# Designing a minibinder for a lipoyl-binding domain-containing protein

The target is a lipoyl-binding domain-containing protein from Thermodesulfobacteriota.

Target sequence: MRKYELTLNGKSFRIELLDLGAEEATFDVNGREITVTIDRVAEVFSHTEDSRTIENRASRAPSPAPPQTRSAGASGASEPGRVTAPIPGSILSVYVKVGDTVAAGEPLLKMEAMKMENEINARIGGTVTAVNVQEGDSVSQGQELVLVSP

Starting binder: GEVFEVLGATVRLDVRRDGDDVIATADIRLPSGTRATSREEVPASAYDRRPRFVLRLYAFDPVRDRFYMFDFERRGDRYVPRRAYEARINN

Folding the sequences together gives this model.
Amino acid sequence: MRKYELTLNGKSFRIELLDLGAEEATFDVNGREITVTIDRVAEVFSHTEDSRTIENRASRAPSPAPPQTRSAGASGASEPGRVTAPIPGSILSVYVKVGDTVAAGEPLLKMEAMKMENEINARIGGTVTAVNVQEGDSVSQGQELVLVSP
Amino acid sequence: GEVFEVLGATVRLDVRRDGDDVIATADIRLPSGTRATSREEVPASAYDRRPRFVLRLYAFDPVRDRFYMFDFERRGDRYVPRRAYEARINN
Repeated sequence: MRKYELTLNGKSFRIELLDLGAEEATFDVNGREITVTIDRVAEVFSHTEDSRTIENRASRAPSPAPPQTRSAGASGASEPGRVTAPIPGSILSVYVKVGDTVAAGEPLLKMEAMKMENEINARIGGTVTAVNVQEGDSVSQGQELVLVSP
Repeated sequence: GEVFEVLGATVRLDVRRDGDDVIATADIRLPSGTRATSREEVPASAYDRRPRFVLRLYAFDPVRDRFYMFDFERRGDRYVPRRAYEARINN
């Protein structure tokens, strides 16, 4: 289990991220739910060829967020926590197990497709609730590989 | 440990193994000059399986009333900053 702590003025706080949206996030801090309004987001990347200014901005108006569903059922194919194979291929490595906490954008597995190795990344952060493949499996387009619940 | 500047904060990140765990700690100087410490404890087996493990570190600046979240992505034995958030607490 991953454990997160923040210490301020000698006092420690246990923190768990519950939800992360475009303009708000929700945390459990020492058993109490706290909501924050996101003022700035910075994305930082390494560059080898060009210098670029890291974009900083205040919270922007959200694009429509996809509805969040918590039940497994006959849901649409575009659920952000449902990670599917974009094309047919073979699983080379699986990086996660059920119960792991992952961040948005984190690689979950590697597959070979079209003679190229491709990493399949989480679209949202959360807990891995299903891993439906293992190394060596052949997968079809649209096959569910991993399920992440926020 | 390695030092980064993100969102006006200076973050010194140290990562070490402690038995069956990997411990990430950060010494953070926030934009107000406030100093904070953050710690993440990760099972070593989970860390070792994931070549681009994302560490997450938190801070609060009581002078500016701002909460921070800093993500660092593992690249071999080093880290790169990935994303950071500055936020105001509502509750």

Every structure and effect described here is computed rather than measured.

## The strand beside the target's N-terminus

Step 1 swaps E to D at position 2 and A to V at position 36, and this binder is predicted to far outperform the start. D2, like E2, makes no lasting contact. Where A36 only grazes target T7, V36 rests against target L6. That added hydrophobic contact plausibly explains the gain, though neither swap is tested alone. Both carry forward.

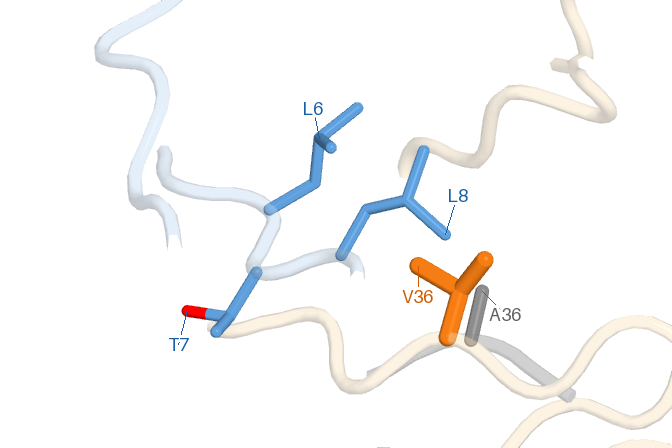
A to V at position 36 near target L6, T7 and L8, with the old side chain gray, the new one orange and target residues blue. These views use one predicted model apiece and draw its polar contacts as dashes; the discussion ignores those that don't recur across predictions.

In step 2, L to I at position 7 with E to W at position 40 greatly weakens predicted binding. The variant has no reliable placement on the target. Binder L7 had lain against target R40 and A42, while E40 formed a salt bridge with target R2 and a hydrogen bond with Y4. Tryptophan cannot replace that charge, but either swap could contribute.

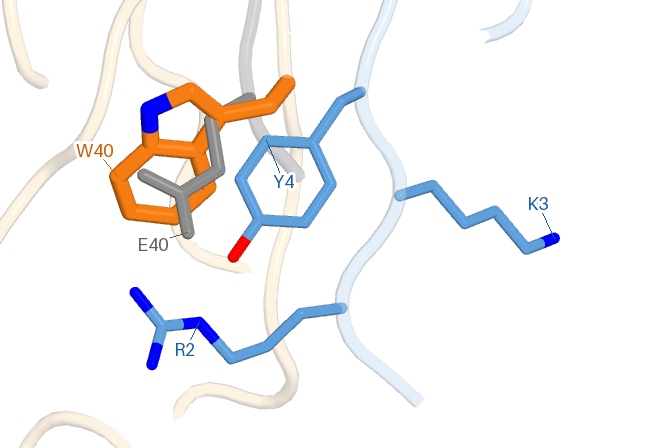
E to W at position 40, overlaid on the earlier pose near target R2, K3 and Y4.

With step 3's R to L at position 39 and A to Q at position 59, the modelled binder engages the target far worse than the best design so far. L39 keeps the backbone pairing with target E5, and Q59 still only brushes target L6. Elsewhere, binder V36 loses L6 and binder E41 loses a salt bridge to target K3, suggesting a less snug fit.

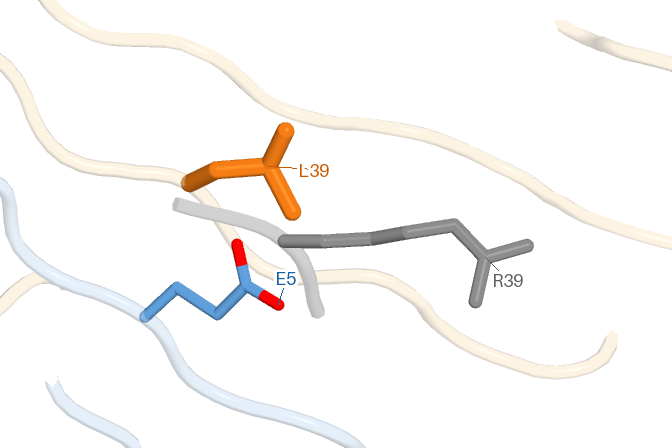
R to L at position 39 beside target E5.

Step 4 brings E to V at position 40, F to D at position 67 and V to I at position 80, and the predicted hold loosens sharply. No dependable pose emerges. Binder V80 had no stable contact, but the other swaps remove the partner of target R2 and put a charge where a ring met hydrophobic target I15 and F27. Either could be costly.

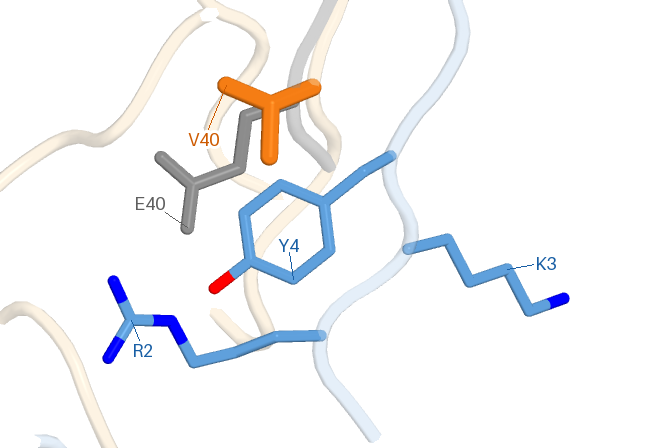
E to V at position 40, overlaid on the earlier pose near target R2, K3 and Y4.

Step 5, E to Y at position 40 alone, is computed to be highly unfavorable. Again the binder's placement is uncertain. Tyrosine, tryptophan and valine all lack the carboxylate, so the likely need here is an acid that can meet both target R2 and Y4.

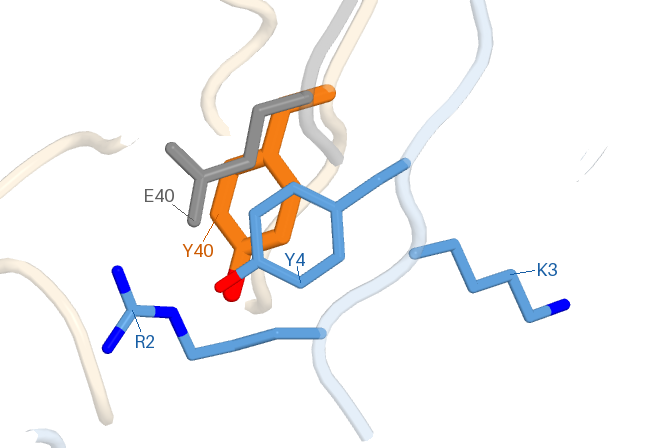
E to Y at position 40, overlaid on the earlier pose near target R2, K3 and Y4.

## The C-terminal strand and the loop around position 50

Bearing R to I at position 56, E to D at position 86 and N to Q at position 90, the step 6 binder is expected to bind less strongly. I56 still touches target Y4, and Q90 adds a hydrogen bond to target E24. D86 keeps its backbone pairing but loses the salt bridge and side-chain contact with target R40, perhaps because aspartate is too short. The swaps' separate effects are unknown.

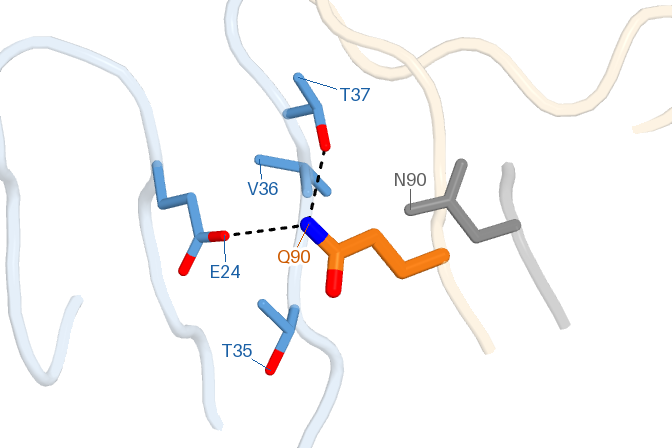
N to Q at position 90 among target E24, T35, V36 and T37.

Step 7's binder, with R to N at position 49 and F to Y at position 53, underperforms the best design so far in the prediction. Y53 gains a hydrogen bond to target R2, but N49 gives up the arginine's contacts with target Y95, K97 and D100, including the salt bridge to D100. The pose also moves, making the cause hard to assign.

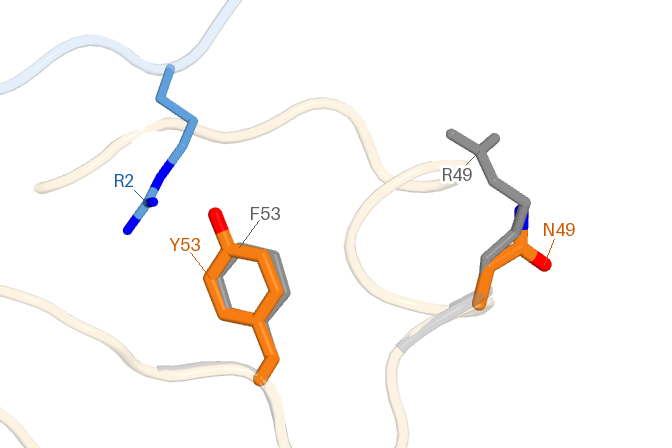
R to N at position 49 and F to Y at position 53 with target R2, the old binder overlaid on the new pose.

In step 8, R to E at position 50 with E to I at position 86 weakens predicted binding. E50 abandons target Y95, T101 and E106, and its charge would repel E106, the arginine's salt-bridge partner. I86 still touches target R40 but cannot pair with its charge. Both replacements tried at 86 lose that bridge, which suggests it matters, though neither comes alone.

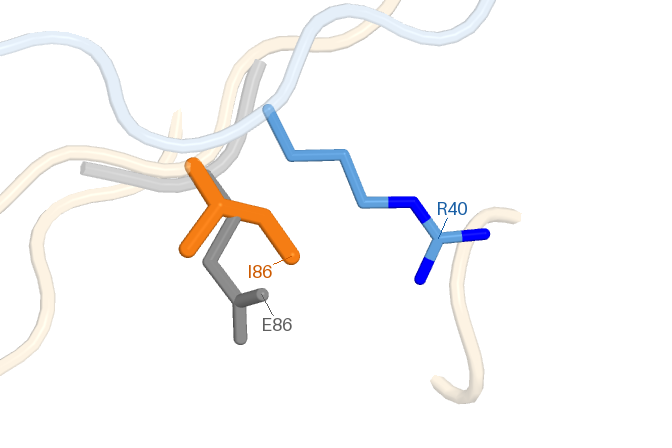
E to I at position 86 beside target R40, the old binder overlaid on the new pose.

With R to F at position 50, N to A at position 90 and N to Q at position 91, step 9 engages the target less well in the model. F50 finds no lasting partner, and Q91, like N91, has none. A90 keeps its backbone pairing with target T35 but loses the contact with V36 and the hydrogen bond to T37. The pose shifts, and no single cause stands out.

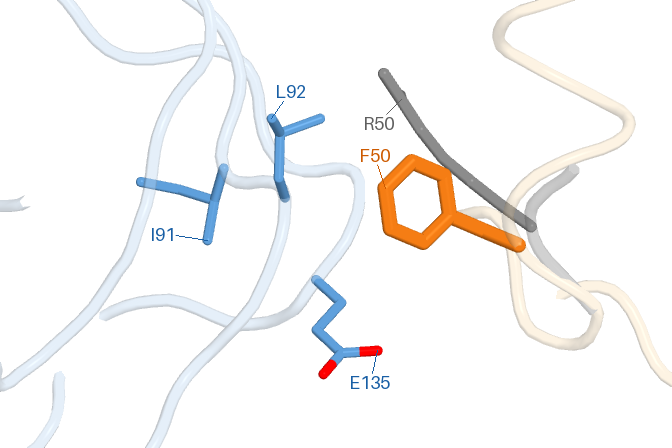
R to F at position 50 near target I91, L92 and E135, the old binder overlaid on the new pose.

## The paired strand and the hydrophobic patch

With step 10's lone swap, R to H at position 39, the predicted hold loosens. H39 keeps the backbone pairing with target E5 and even adds side-chain contact, so local contacts do not explain the drop. Histidine and leucine both give up a full positive charge near that glutamate, which may matter, although R39 shows no salt bridge.

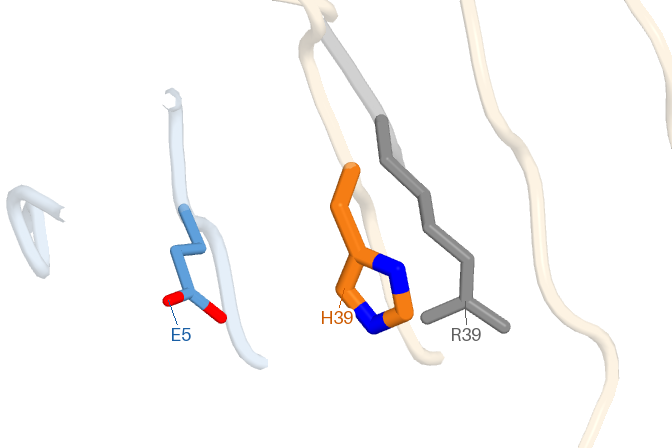
R to H at position 39 beside target E5.

Step 11, S to D at position 38 with R to S at position 75, is predicted to be very unfavorable. It yields no trustworthy pose. Binder S38 had only skimmed target E5 and L6, and R75 target H47, so little contact is at stake. An acid so near E5 may be unwelcome, but that swap is not isolated.

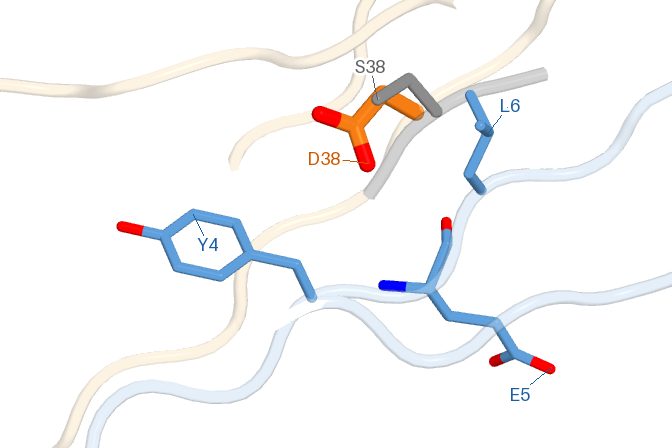
S to D at position 38 near target Y4, E5 and L6.

Bearing only F to H at position 67, the step 12 binder is expected to bind far less strongly. Its pose becomes unreliable. Binder F67 had covered target I15 and F27. Both histidine and the earlier aspartate are polar, so this patch probably needs a nonpolar partner; a ring alone is not enough.

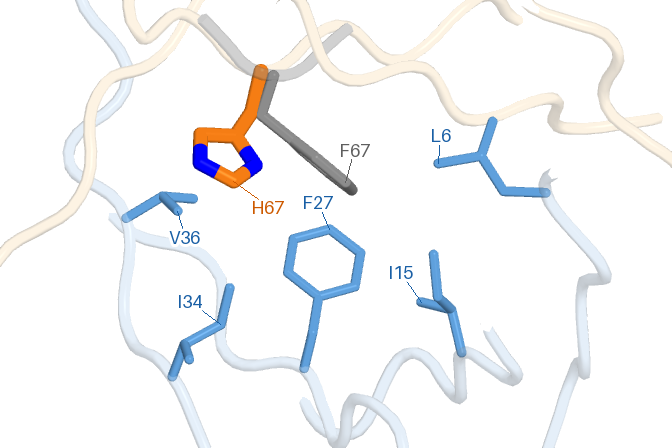
F to H at position 67 near target L6, I15, F27, I34 and V36.

## The rim and the central sheet

Step 13's binder, with V to Q at position 54, is predicted to outperform the best design so far. Either residue hydrogen-bonds to target R2 through its backbone, so the contacts leave the gain unexplained. Binder R49 also lets go of target Y95 and K97, suggesting those contacts are dispensable. Q54 carries forward.

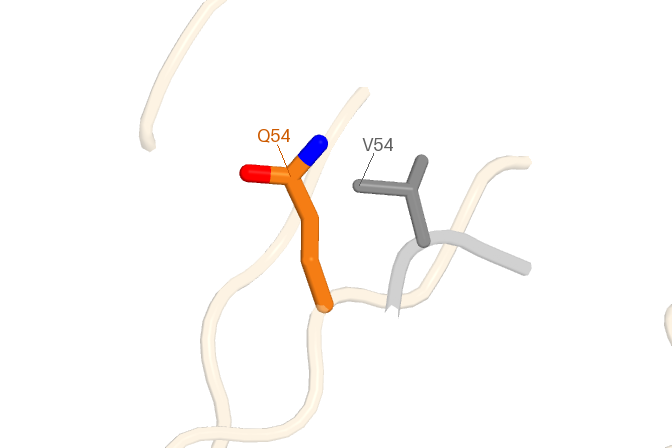
V to Q at position 54, with no target residue close enough to draw.

In step 14, R to V at position 35 leaves predicted binding about as it is. Both residues merely graze target L8, which fits a tolerant position. The pose shifts and binder V6 meets target I54, without evident benefit. The swap is not kept.

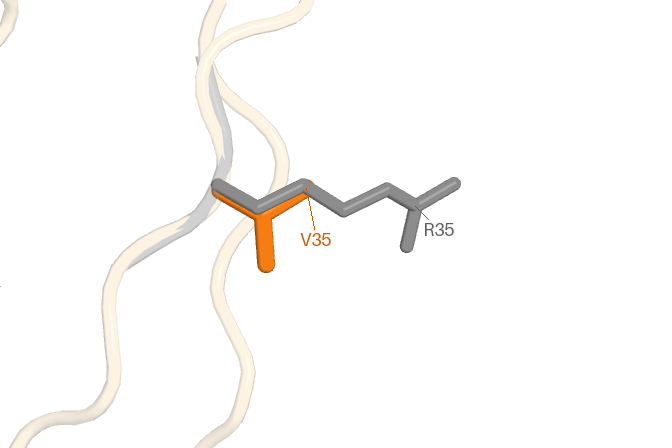
R to V at position 35, the old binder overlaid on the new pose, with no target residue close enough to draw.

With Q back to V at position 54, D to H at position 65 and Y to R at position 85, step 15 is modelled to engage the target better than the best design so far. V54 keeps the backbone bond to target R2, and H65, like D65, has no persistent contact. R85 loses target V41 but still lies along L20 and I38, presumably using its aliphatic stem. In the shifted pose, binder F60 reaches target L8, M69 reaches target I38, and N91 hydrogen-bonds to target E33. Better overall seating may explain the gain, which no one swap can claim. All three carry forward.

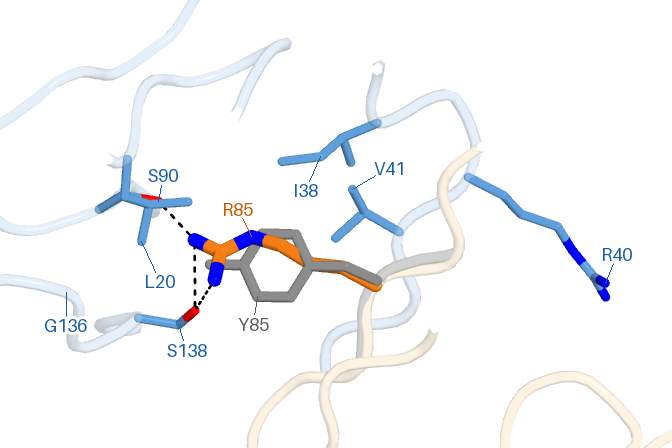
Y to R at position 85 near target L20, I38, R40 and V41, the old binder overlaid on the new pose.

Step 16 makes L to E at position 7, S to K at position 38 and V to K at position 54, and the predicted hold loosens greatly. No credible pose remains. Each swap adds a charge, including one where binder L7 lay against target R40 and A42. Both replacements tried at 38 are larger than serine, so crowding is possible, but neither is tested alone.

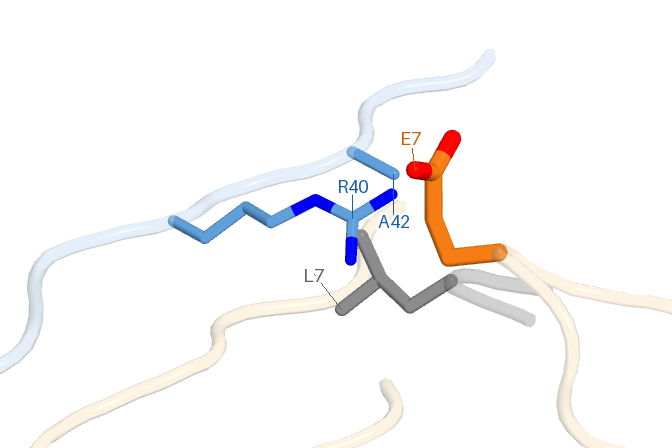
L to E at position 7, overlaid on the earlier pose near target R40 and A42.

Step 17, A to L at position 87, is strongly unfavorable in the prediction. L87 keeps target V36 and I38 and adds F27, yet the contacts that binder F60, M69 and N91 gained in step 15 disappear. The larger side chain probably props the surfaces apart.

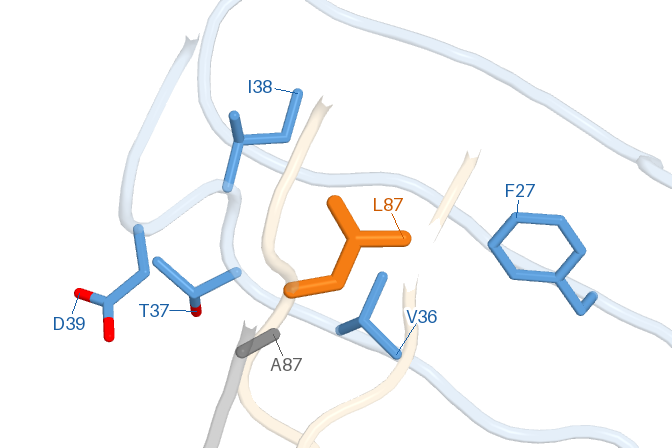
A to L at position 87 among target F27, V36, T37, I38 and D39.

## What the target wants

The best design overall comes from step 15 and carries D2, V36, H65 and R85. Its modelled interface is confident, and it is predicted to bind far better than the start.

Final binder: GDVFEVLGATVRLDVRRDGDDVIATADIRLPSGTRVTSREEVPASAYDRRPRFVLRLYAFDPVRHRFYMFDFERRGDRYVPRRAREARINN

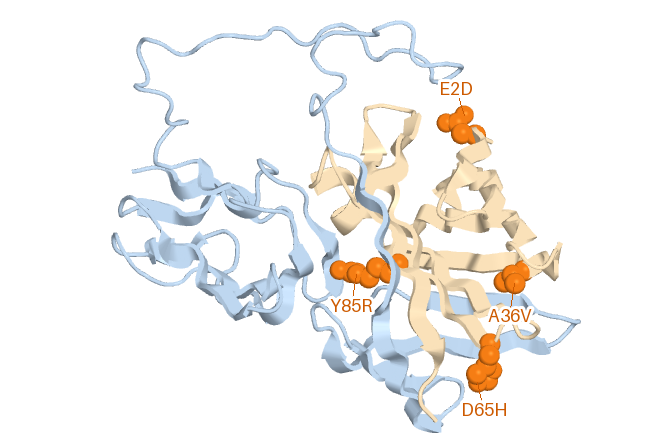
The final complex, with the target pale blue, the binder pale orange and side chains that differ from the start as orange spheres.

The predictions favor a binder that pairs backbones along two target strands: binder positions 37, 39 and 41 with target T7, E5 and K3, and binder positions 82 to 90 with the stretch from target V44 to T35.

Single swaps give the clearest side-chain preferences: glutamate at binder position 40 for target R2 and Y4, phenylalanine at 67 for target I15 and F27, a small residue at 87, and arginine over histidine at 39. Combined swaps more tentatively support valine at 36 against target L6, glutamate at 86 reaching target R40, leucine at 7 and serine at 38. Position 85 accepts arginine, while the contacts of binder R49 and R50 are absent from the final interface.

The predictions argue against removing the acid at 40, making 67 polar or adding bulk at 87, even when the larger residue gains a contact.